Antibody Fv mutants against flagellar protein FliT

The target is FliT from Dickeya chrysanthemi: MENLSPLLIEYQGLLKLIRNIKAMALNGLWDDVVEQEIVYIQSIERISQINVPANIPSTVQLQFRQLLQDILDTESQVKELLQNRMQELAVLIQQSQNQKSINNTYAEFSDDILPGKPQP

The starting Fv, numbered sequentially along each chain: VH: QVQLVQSGAEVKKPGASVKVSCKASGYNFLAYAINWVRQAPRQGLEWMGMIILFDGSTRYAQKFKDRVTMTRDTSTSTVYMELSSLRSEDTAVYYCARMIMFLGSPLGLTYWGQGTLVTVSS VL: DIVMTQTPLSLSVTPGQPASISCRSSESLLGSGGYHSLYWYLHKPGQPPQLLIYLASYRFSGVPDRFSGSGSGTDFTLKISRVEAEDVGVYYCMQGLQYPLTFGGGTKVEIK

Computed backbone of the complex, before any changes:
């Protein structure tokens, strides 16, 4: 039997890596998430170039199919976490801009109340 | 090391069908999809669709949806694209290209076949 | 569909001089992973297209470092710091954010 353990180990490594990315996202470690996404993408590219023997036993095919499904399911969960974070950032940016606008308005109002103060 | 080898050039009459093959020589399930892209004379690149190698599911550009069929034979690592009801406008070089994905999105068309010229003339 | 617009349509470049190609999309290409889904290809005469840049700014394996990609949102640029004779061909940008995948119209680069 041809040894497919190195390729199975590579797939298991991808699953571990995407699960770590998920954990980082759940814990709000967004800079780590971005860094590890590139590591993950480069690992996908590298592993995708590994030759697969033509006559893989059906039991081994099932193992690869299950690992791939678990990888894709975890990727889907990471995607959802990232989409929620992007929405959260959009709200926070709008709130900061609104607060800056309100503060500028009060400052202008205060300047108008003080007689004799030069207006900038 | 990674190669996609396509079938040879074809000459067809209008109304006929063509079936182009694309054989991979070194890939695994992480090469998620084979895409088909064509280039008509003096035109740019046009995406036609793709087939997911894992389960054989397909996605076609709306323009080709009624005329294109993509299939796979996992035992020979070969993908087929069949285009029916050919017209002179279908004269083009047809490329297969390998795609990997991240978060359900393409990471680009990483390796391309050599192309297959299909000429449609009466 | 996302429309991709490339400029210029052609470039004639003195060997060793820089070249710059612009690509603009009808919608933002920012994906959920925080990267822009923008790709650059070179189609040399007599060869299949080859991937140069993925995710707007990352060089694909084996691509010389004189090629660089940049940009965000809807505006992207491919730069060649010193054009060589082997760089002749048609350059295409592509978006991978939405199906159908769509390409720019191409930029032909020639040596003068």
């Amino acid at each position: 039997m041809e040894n497919l353990s190195p390729l199975l180990i590579e797939y298991q490594g991808l699953l571990k890596l995407i699960r770590n990315i998920k954990a980082m996202a759940l814990n709000g470690l967004w800079d780590d998430v971005v860094e590890q996404e590139i590591v993950y993408i480069q690992s996908i590219e590298r592993i995708s170039q590994i030759n697969v023997p033509a006559n893989i036993p059906s039991t081994v095919q099932l193992q690869f199919r299950q690992l791939l499904q678990d990888i894709l399911d975890t990727e889907s969960q990471v995607k959802e976490l990232l989409q929620n974070r992007m929405q959260e950032l959009a709200v926070l940016i709008q709130q900061s801009q609104n607060q800056k606008s309100i503060n500028n308005t009060y400052a202008e109002f205060s300047d108008d109340i003080l007689p004799g103060k030069p207006q900038p | 090391q990674v190669q996609l080898v396509q079938s040879g050039a074809e000459v067809k009459k209008p109304g006929a069908s063509v079936k182009v093959s694309c054989k991979a020589s070194g890939y695994n399930f992480l090469a998620y999809a084979i895409n088909w892209v064509r280039q008509a004379p003096r035109q740019g690149l046009e995406w036609m669709g793709m087939i997911i190698l894992f389960d054989g599911s397909t996605r076609y550009a709306q323009k080709f949806k009624d005329r294109v069929t993509m299939t796979r034979d996992t035992s020979t690592s070969t993908v087929y694209m069949e285009l029916s009801s050919l017209r002179s406008e279908d004269t083009a070089v047809y490329y297969c290209a390998r795609m990997i994905m991240f978060l359900g999105s393409p990471l680009g068309l990483t390796y391309w076949g050599q192309g297959t010229l299909v000429t449609v003339s009466s | 569909d996302i429309v991709m617009t490339q400029t210029p349509l052609s470039l004639s470049v003195t060997p060793g001089q820089p070249a710059s190609i612009s690509c603009r999309s009808s919608e933002s290409l920012l994906g959920s992973g925080g990267y822009h889904s923008l790709y650059w290809y070179l189609h040399k005469p007599g060869q299949p297209p080859q991937l140069l840049i993925y995710l707007a700014s990352y060089r694909f394996s084996g691509v010389p470092d004189r090629f660089s990609g940049s940009g965000s949102g809807t505006d992207f640029t491919l730069k060649i710091s010193r054009v060589e004779a082997e760089d002749v061909g048609v350059y295409y940008c592509m978006q991978g954010l939405q199906y159908p995948l769509t390409f720019g119209g191409g930029t032909k680069v020639e040596i003068k």

All structures and binding effects here come from computation, not measurement.

Problem. With the starting Fv as parent, how does VH N28I/VL Y58R look for binding?

Solution. Unremarkable: predicted binding is about unchanged, so the parent stays. VH I28 trades hydrogen bonds to target Y11, I47 and I50 for nonpolar contact with target L7 and V52. VL R58 leaves target I38 for a salt bridge with target E45. The pose differs, and gains may offset losses.

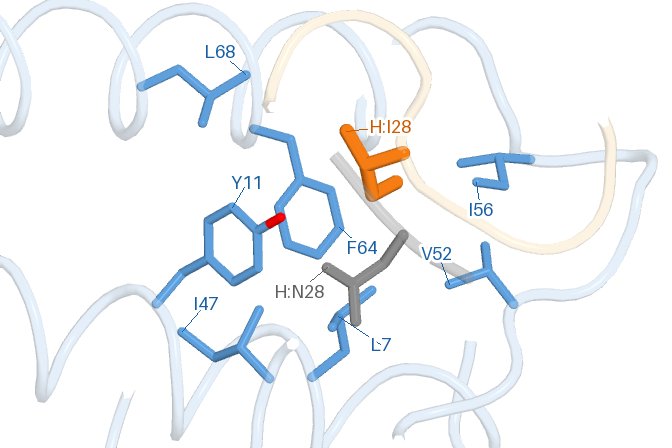
VH N28I near target L7, Y11 and V52, with the old side chain gray, the new orange and target residues blue. These views use one predicted model apiece and draw its polar contacts as dashes; some don't hold up in repeat predictions, and the text doesn't count them.

Problem. Would VH F54Y/VL Y35L bind more tightly or more loosely than the parent?

Solution. Neither; it is predicted to bind about as well. VH Y54 keeps a ring against target L68 and hydrogen-bonds to target Q69 instead of R65. VL L35, lacking a hydroxyl, loses the bond to the target V34 backbone and meets target P115 as the pose shifts.

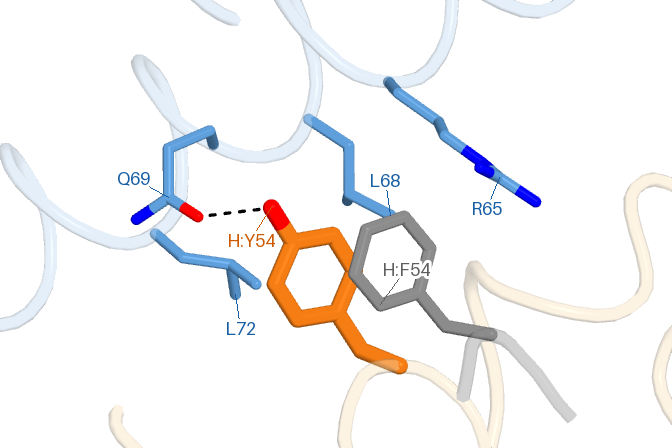
VH F54Y beside target R65, L68, Q69 and L72.

Problem. Does VH A31Q/VL F60H give better affinity than the parent has?

Solution. No, computed affinity is about equal. The longer VH Q31 reaches target L68 and L72, while VL H60 replaces packing against target E45 with a hydrogen bond. A polar amide may gain little beside two leucines.

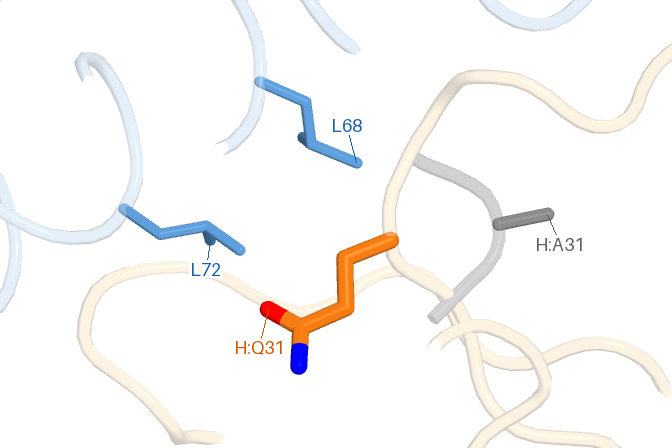
VH A31Q near target L68 and L72, with the parent overlaid on the new pose.

Problem. If VH R98Y/VL G33Y went in, would the complex be more or less stable?

Solution. Less stable, by prediction. VH R98 hydrogen-bonds to the target S48 backbone, whereas tyrosine finds no lasting contact. VL Y33 gains contacts around target K79 and L82 in a shifted pose, so the missing arginine is a plausible, though unproven, cause.

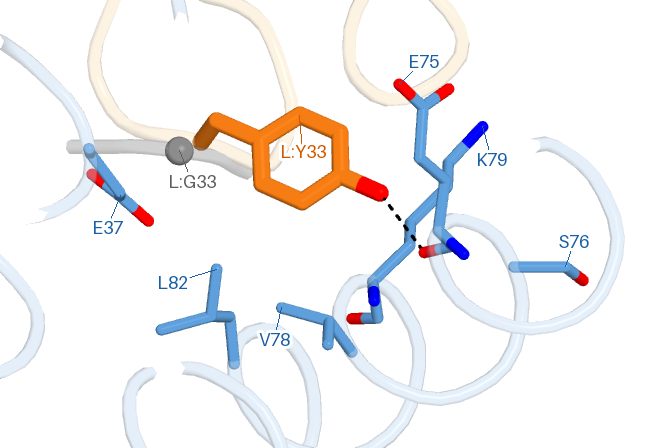
VL G33Y among target E75, V78, K79 and L82.

Problem. How does VH F54T/VL S61Y look for binding?

Solution. Poor; modelled binding deteriorates. VH F54 rests against target R65 and L68, and threonine loses both, probably because it is too short. VL Y61 picks up target Q42, apparently without compensating.

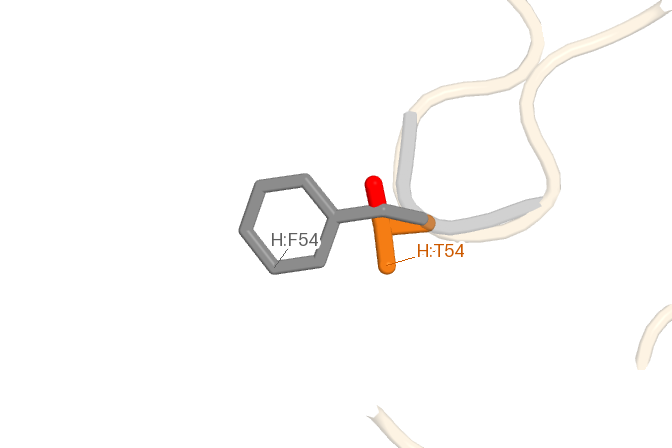
VH F54T, with the parent overlaid on the new pose.

Problem. Would VH L107F/VL Y35L hold the target more tightly or more loosely?

Solution. Neither, as far as predicted. Leucine and phenylalanine at VH 107 both lie against target I41, so extra bulk finds no new partner. VL L35 gives up target V34 and E37 but retains nonpolar contact with target I38.

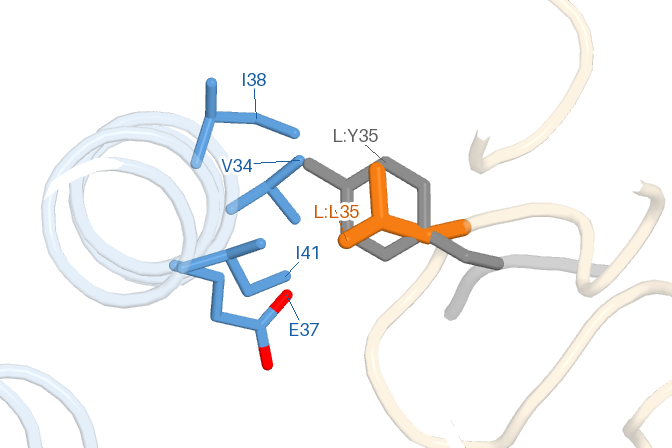
VL Y35L beside target V34, E37, I38 and I41.

Problem. Does VH M101L/VH L107W/VL Y35R improve affinity?

Solution. No, expected affinity is poorer. VH L101 loses methionine's marginal contact with target I44 and E75. VH W107 still meets target I41, and VL R35 keeps target V34 and I38 while losing E37. These modest differences do not clearly explain the decline.

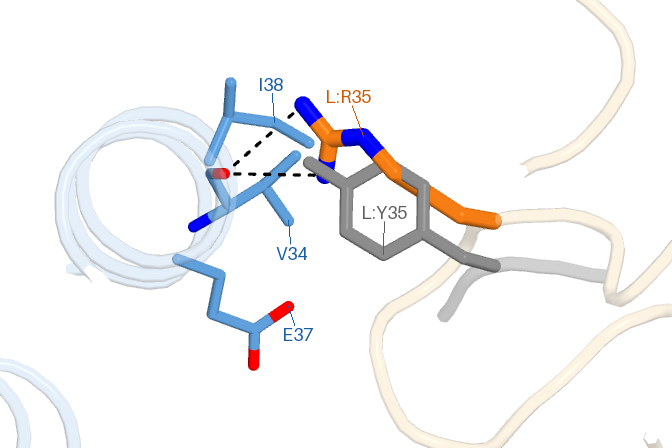
VL Y35R beside target V34, E37 and I38.

Problem. With VH L30I/VH I100K/VL Y54M, would the complex be more or less stable?

Solution. Far less stable in the prediction, which yields no reliable pose. In the parent, VH L30 lies against target Y11, L14 and I47, VH I100 against target I44 and E45, and VL Y54 grazes the surface near target I41. A charged lysine beside nonpolar target I44 could be costly, but the mutant offers no contacts to check.

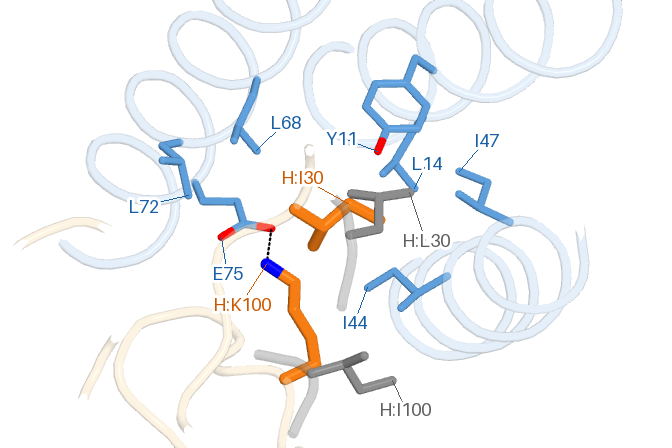
VH L30I/I100K with target Y11, L14, I44 and I47.

Problem. How does VL G33L/F60Y look for binding?

Solution. Unremarkable, with computed binding much the same. VL L33 rests on target E37, which glycine only brushes. VL Y60 keeps its ring against target E45 and adds a hydrogen bond, perhaps merely replacing one to water.

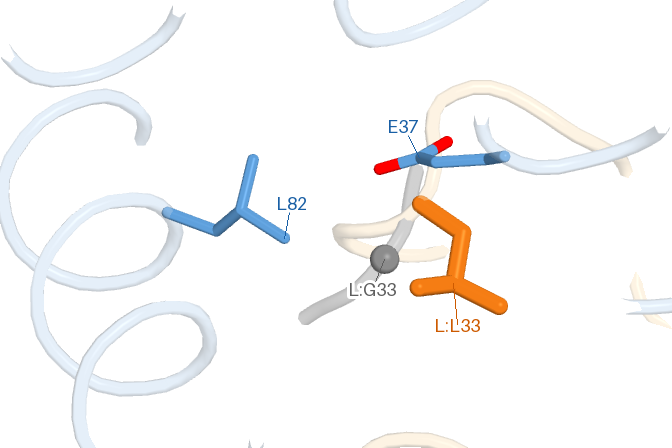
VL G33L near target E37 and L82.

Problem. Is VL G33I/F60Y a tighter or looser binder than the parent?

Solution. Neither; predicted binding is similar. VL I33 reaches target K79 and L82, while VL Y60 stays on target E45 and hydrogen-bonds to target Q49. Added contacts need not mean a better design.

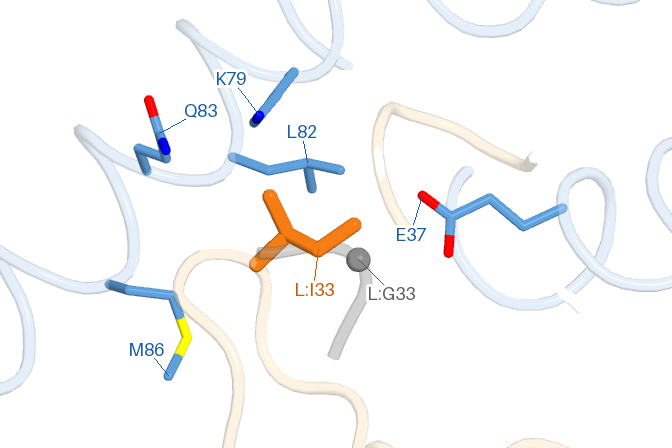
VL G33I near target E37, K79 and L82.

Problem. Does VH S105D/VH T110D/VL G33I give better affinity?

Solution. Yes, predicted affinity is better, and this mutant becomes the parent. VH D105 forms a salt bridge with target K79, where serine has no lasting contact. As the pose shifts, VH D110 just grazes target S48 and VL I33 settles on target E37. The charge pair is the likeliest contributor, although no mutant tests it alone.

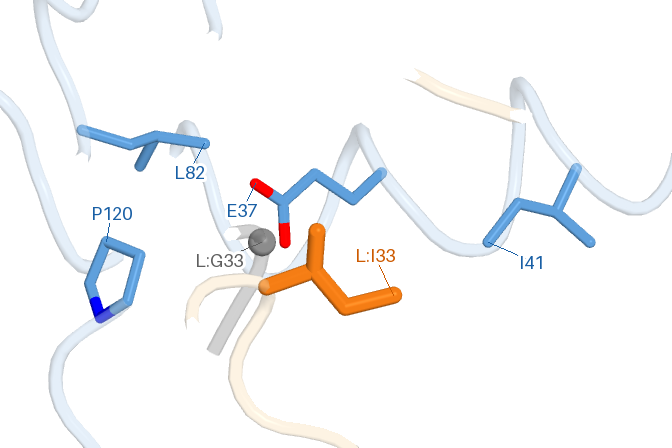
VL G33I with target E37, I41 and L82.

Problem. If VH Y27I/R98T/L103Q went into this parent, would the complex be more or less stable?

Solution. Much less stable, as modelled. VH T98 loses arginine's hydrogen bond to target S48. VH Q103 keeps the backbone bonds to target E75 and K79 but loses target V78, a nonpolar partner presumably better suited to leucine. VH 27 only skims target V52 before and after.

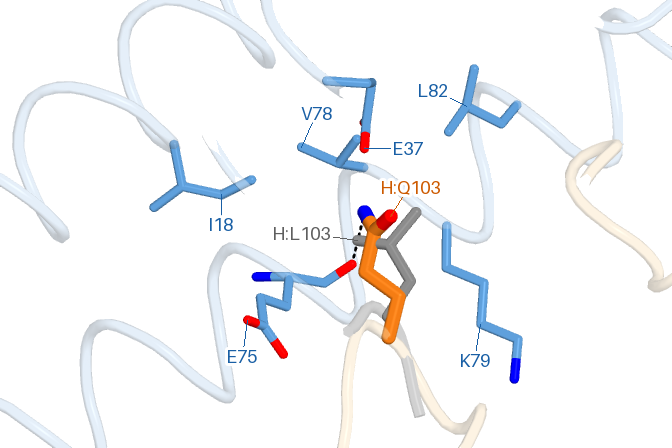
VH L103Q among target E75, V78 and K79.

Problem. How does VH Y27N/VL F60N look for binding?

Solution. Very poor; predicted binding deteriorates sharply. VL N60 loses most of the contact that the ring makes with target E45. VH 27 again only skims target V52, yet both mutants replacing this tyrosine fare badly. It may support the loop's shape, which target contacts cannot show.

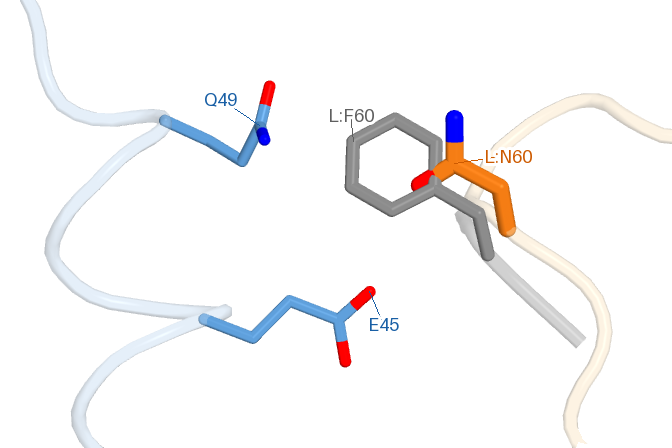
VL F60N near target E45 and Q49.

Problem. Would VH Y32F/F54W bind more tightly or more loosely?

Solution. Neither; it is expected to bind about as well. VH F32 still meets target S48, suggesting that the hydroxyl is dispensable. VH W54 covers target L68, Q69 and L72 as phenylalanine does, though it loses target R65.

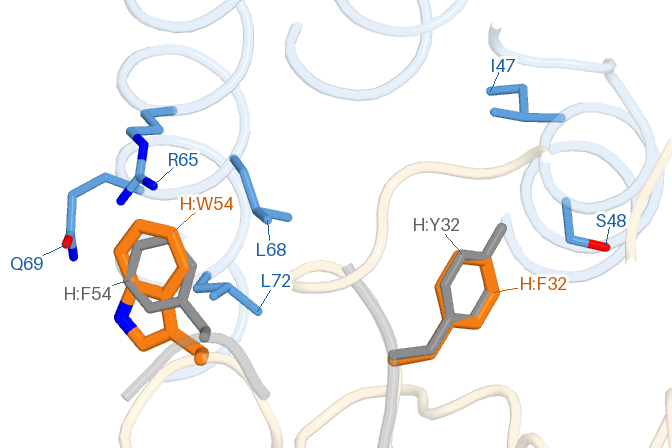
VH Y32F/F54W with target S48, L68, Q69 and L72.

Problem. Does VH A31F/VL S32A/VL Y58M raise affinity?

Solution. No, computed affinity is poorer. VH F31 adds target Y11 and F64 to alanine's contact with target L68, but VH N28 loses its bond to target Y11, possibly through crowding. VL M58 lets go of target I38, and VL A32 meets target Y106. No single cause stands out.

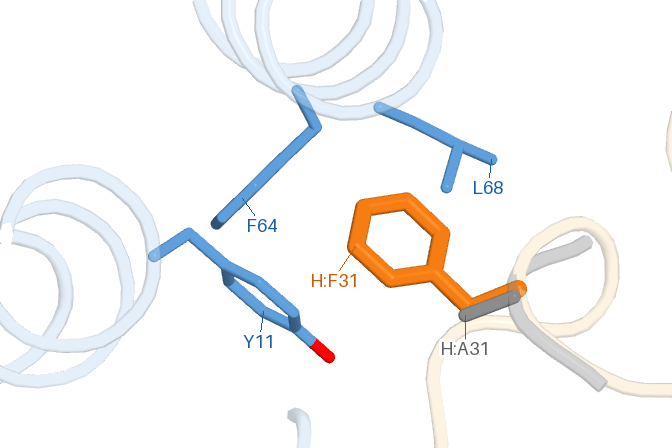
VH A31F beside target Y11, F64 and L68.

Problem. Would VH F54H/VH Y111T/VL Y35H make the complex more or less stable?

Solution. About equally stable, by prediction. VH H54 retains only target L72, VH T111 loses target Q49, and VL H35 keeps target I38 but not V34. The lost contacts may matter little, or new packing elsewhere on target S48 and R65 may compensate.

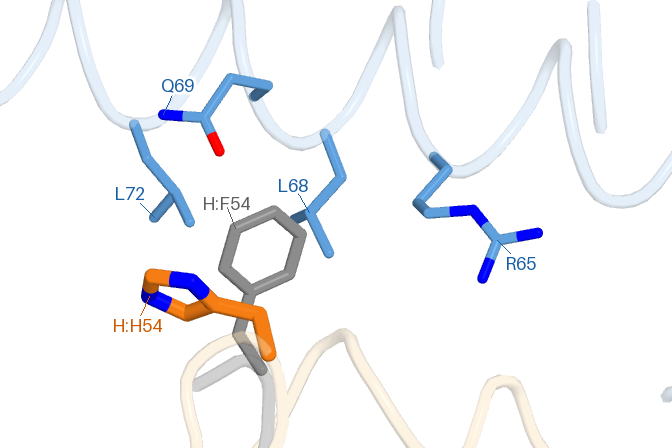
VH F54H near target R65, L68, Q69 and L72.

Problem. How does VH N28L/VL H36Y look for binding?

Solution. Promising: modelled binding improves, and this mutant becomes the parent. VH L28 exchanges a hydrogen bond to target Y11 for packing against the rings of target Y11 and F64. VL 36 has no lasting target contact either way, which points to the leucine without excluding an indirect effect. The earlier VH N28I mutant only ties, so shape or accompanying mutations may matter too.

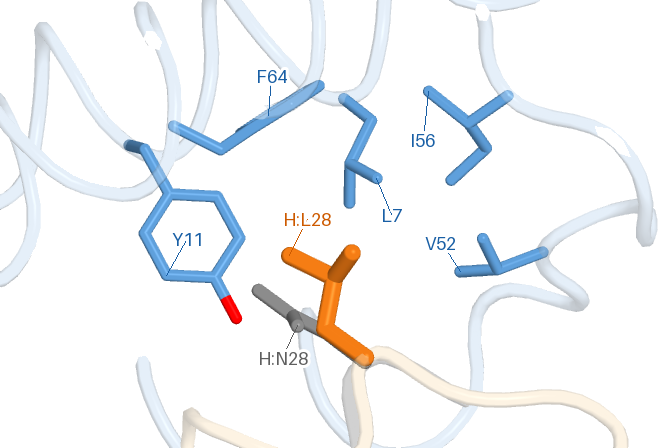
VH N28L among target L7, Y11 and F64.

Problem. Would VH I100Y/VL Y58L bind more tightly or more loosely than this parent?

Solution. More tightly, as predicted, and both mutations are kept. VH Y100 preserves contact with target I44 while also lying against and hydrogen-bonding to target Y40. VL L58 largely withdraws from target I38, so the new tyrosine's ring and hydroxyl seem the likelier source of the gain.

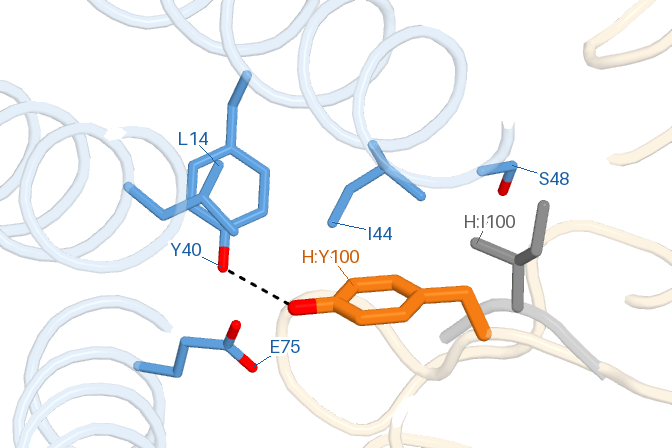
VH I100Y with target L14, Y40 and I44.

The best design of the series carries VH N28L/I100Y/S105D/T110D and VL G33I/H36Y/Y58L. It has a confidently modelled interface and is predicted to bind far better than the start.

Its sequence: VH: QVQLVQSGAEVKKPGASVKVSCKASGYLFLAYAINWVRQAPRQGLEWMGMIILFDGSTRYAQKFKDRVTMTRDTSTSTVYMELSSLRSEDTAVYYCARMYMFLGDPLGLDYWGQGTLVTVSS VL: DIVMTQTPLSLSVTPGQPASISCRSSESLLGSIGYYSLYWYLHKPGQPPQLLIYLASLRFSGVPDRFSGSGSGTDFTLKISRVEAEDVGVYYCMQGLQYPLTFGGGTKVEIK

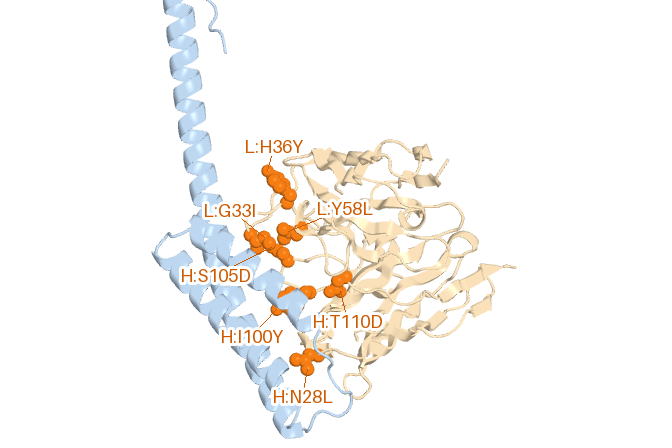
The final complex, with the target pale blue, the binder pale orange and side chains that differ from the start as orange spheres.

The predictions favor nonpolar side chains against FliT's helices, supported by a few polar bonds. The third VH loop carries much of the interface: aromatic VH Y100 and F102 around target Y40, and VH L103 and L107 on target V78 and I41, respectively. Acidic VH D105 pairs with target K79, and the long VH R98 reaches target S48.

Elsewhere, they favor leucine at VH 28 against target L7, Y11 and F64, and a ring at VH 54 near target L68 and L72, while alanine suffices at VH 31. A ring at VL 60 suits target E45, which also hydrogen-bonds to VL Y54. VL I33 and Y35 cover target V34, E37 and I38, though these positions appear more tolerant.

They disfavor mutants that replace VH Y27 or R98, put small polar residues at VH 54 or VL 60, or carry phenylalanine at VH 31, lysine at VH 100 or glutamine at VH 103. Every mutation here comes with others, so each preference remains an inference.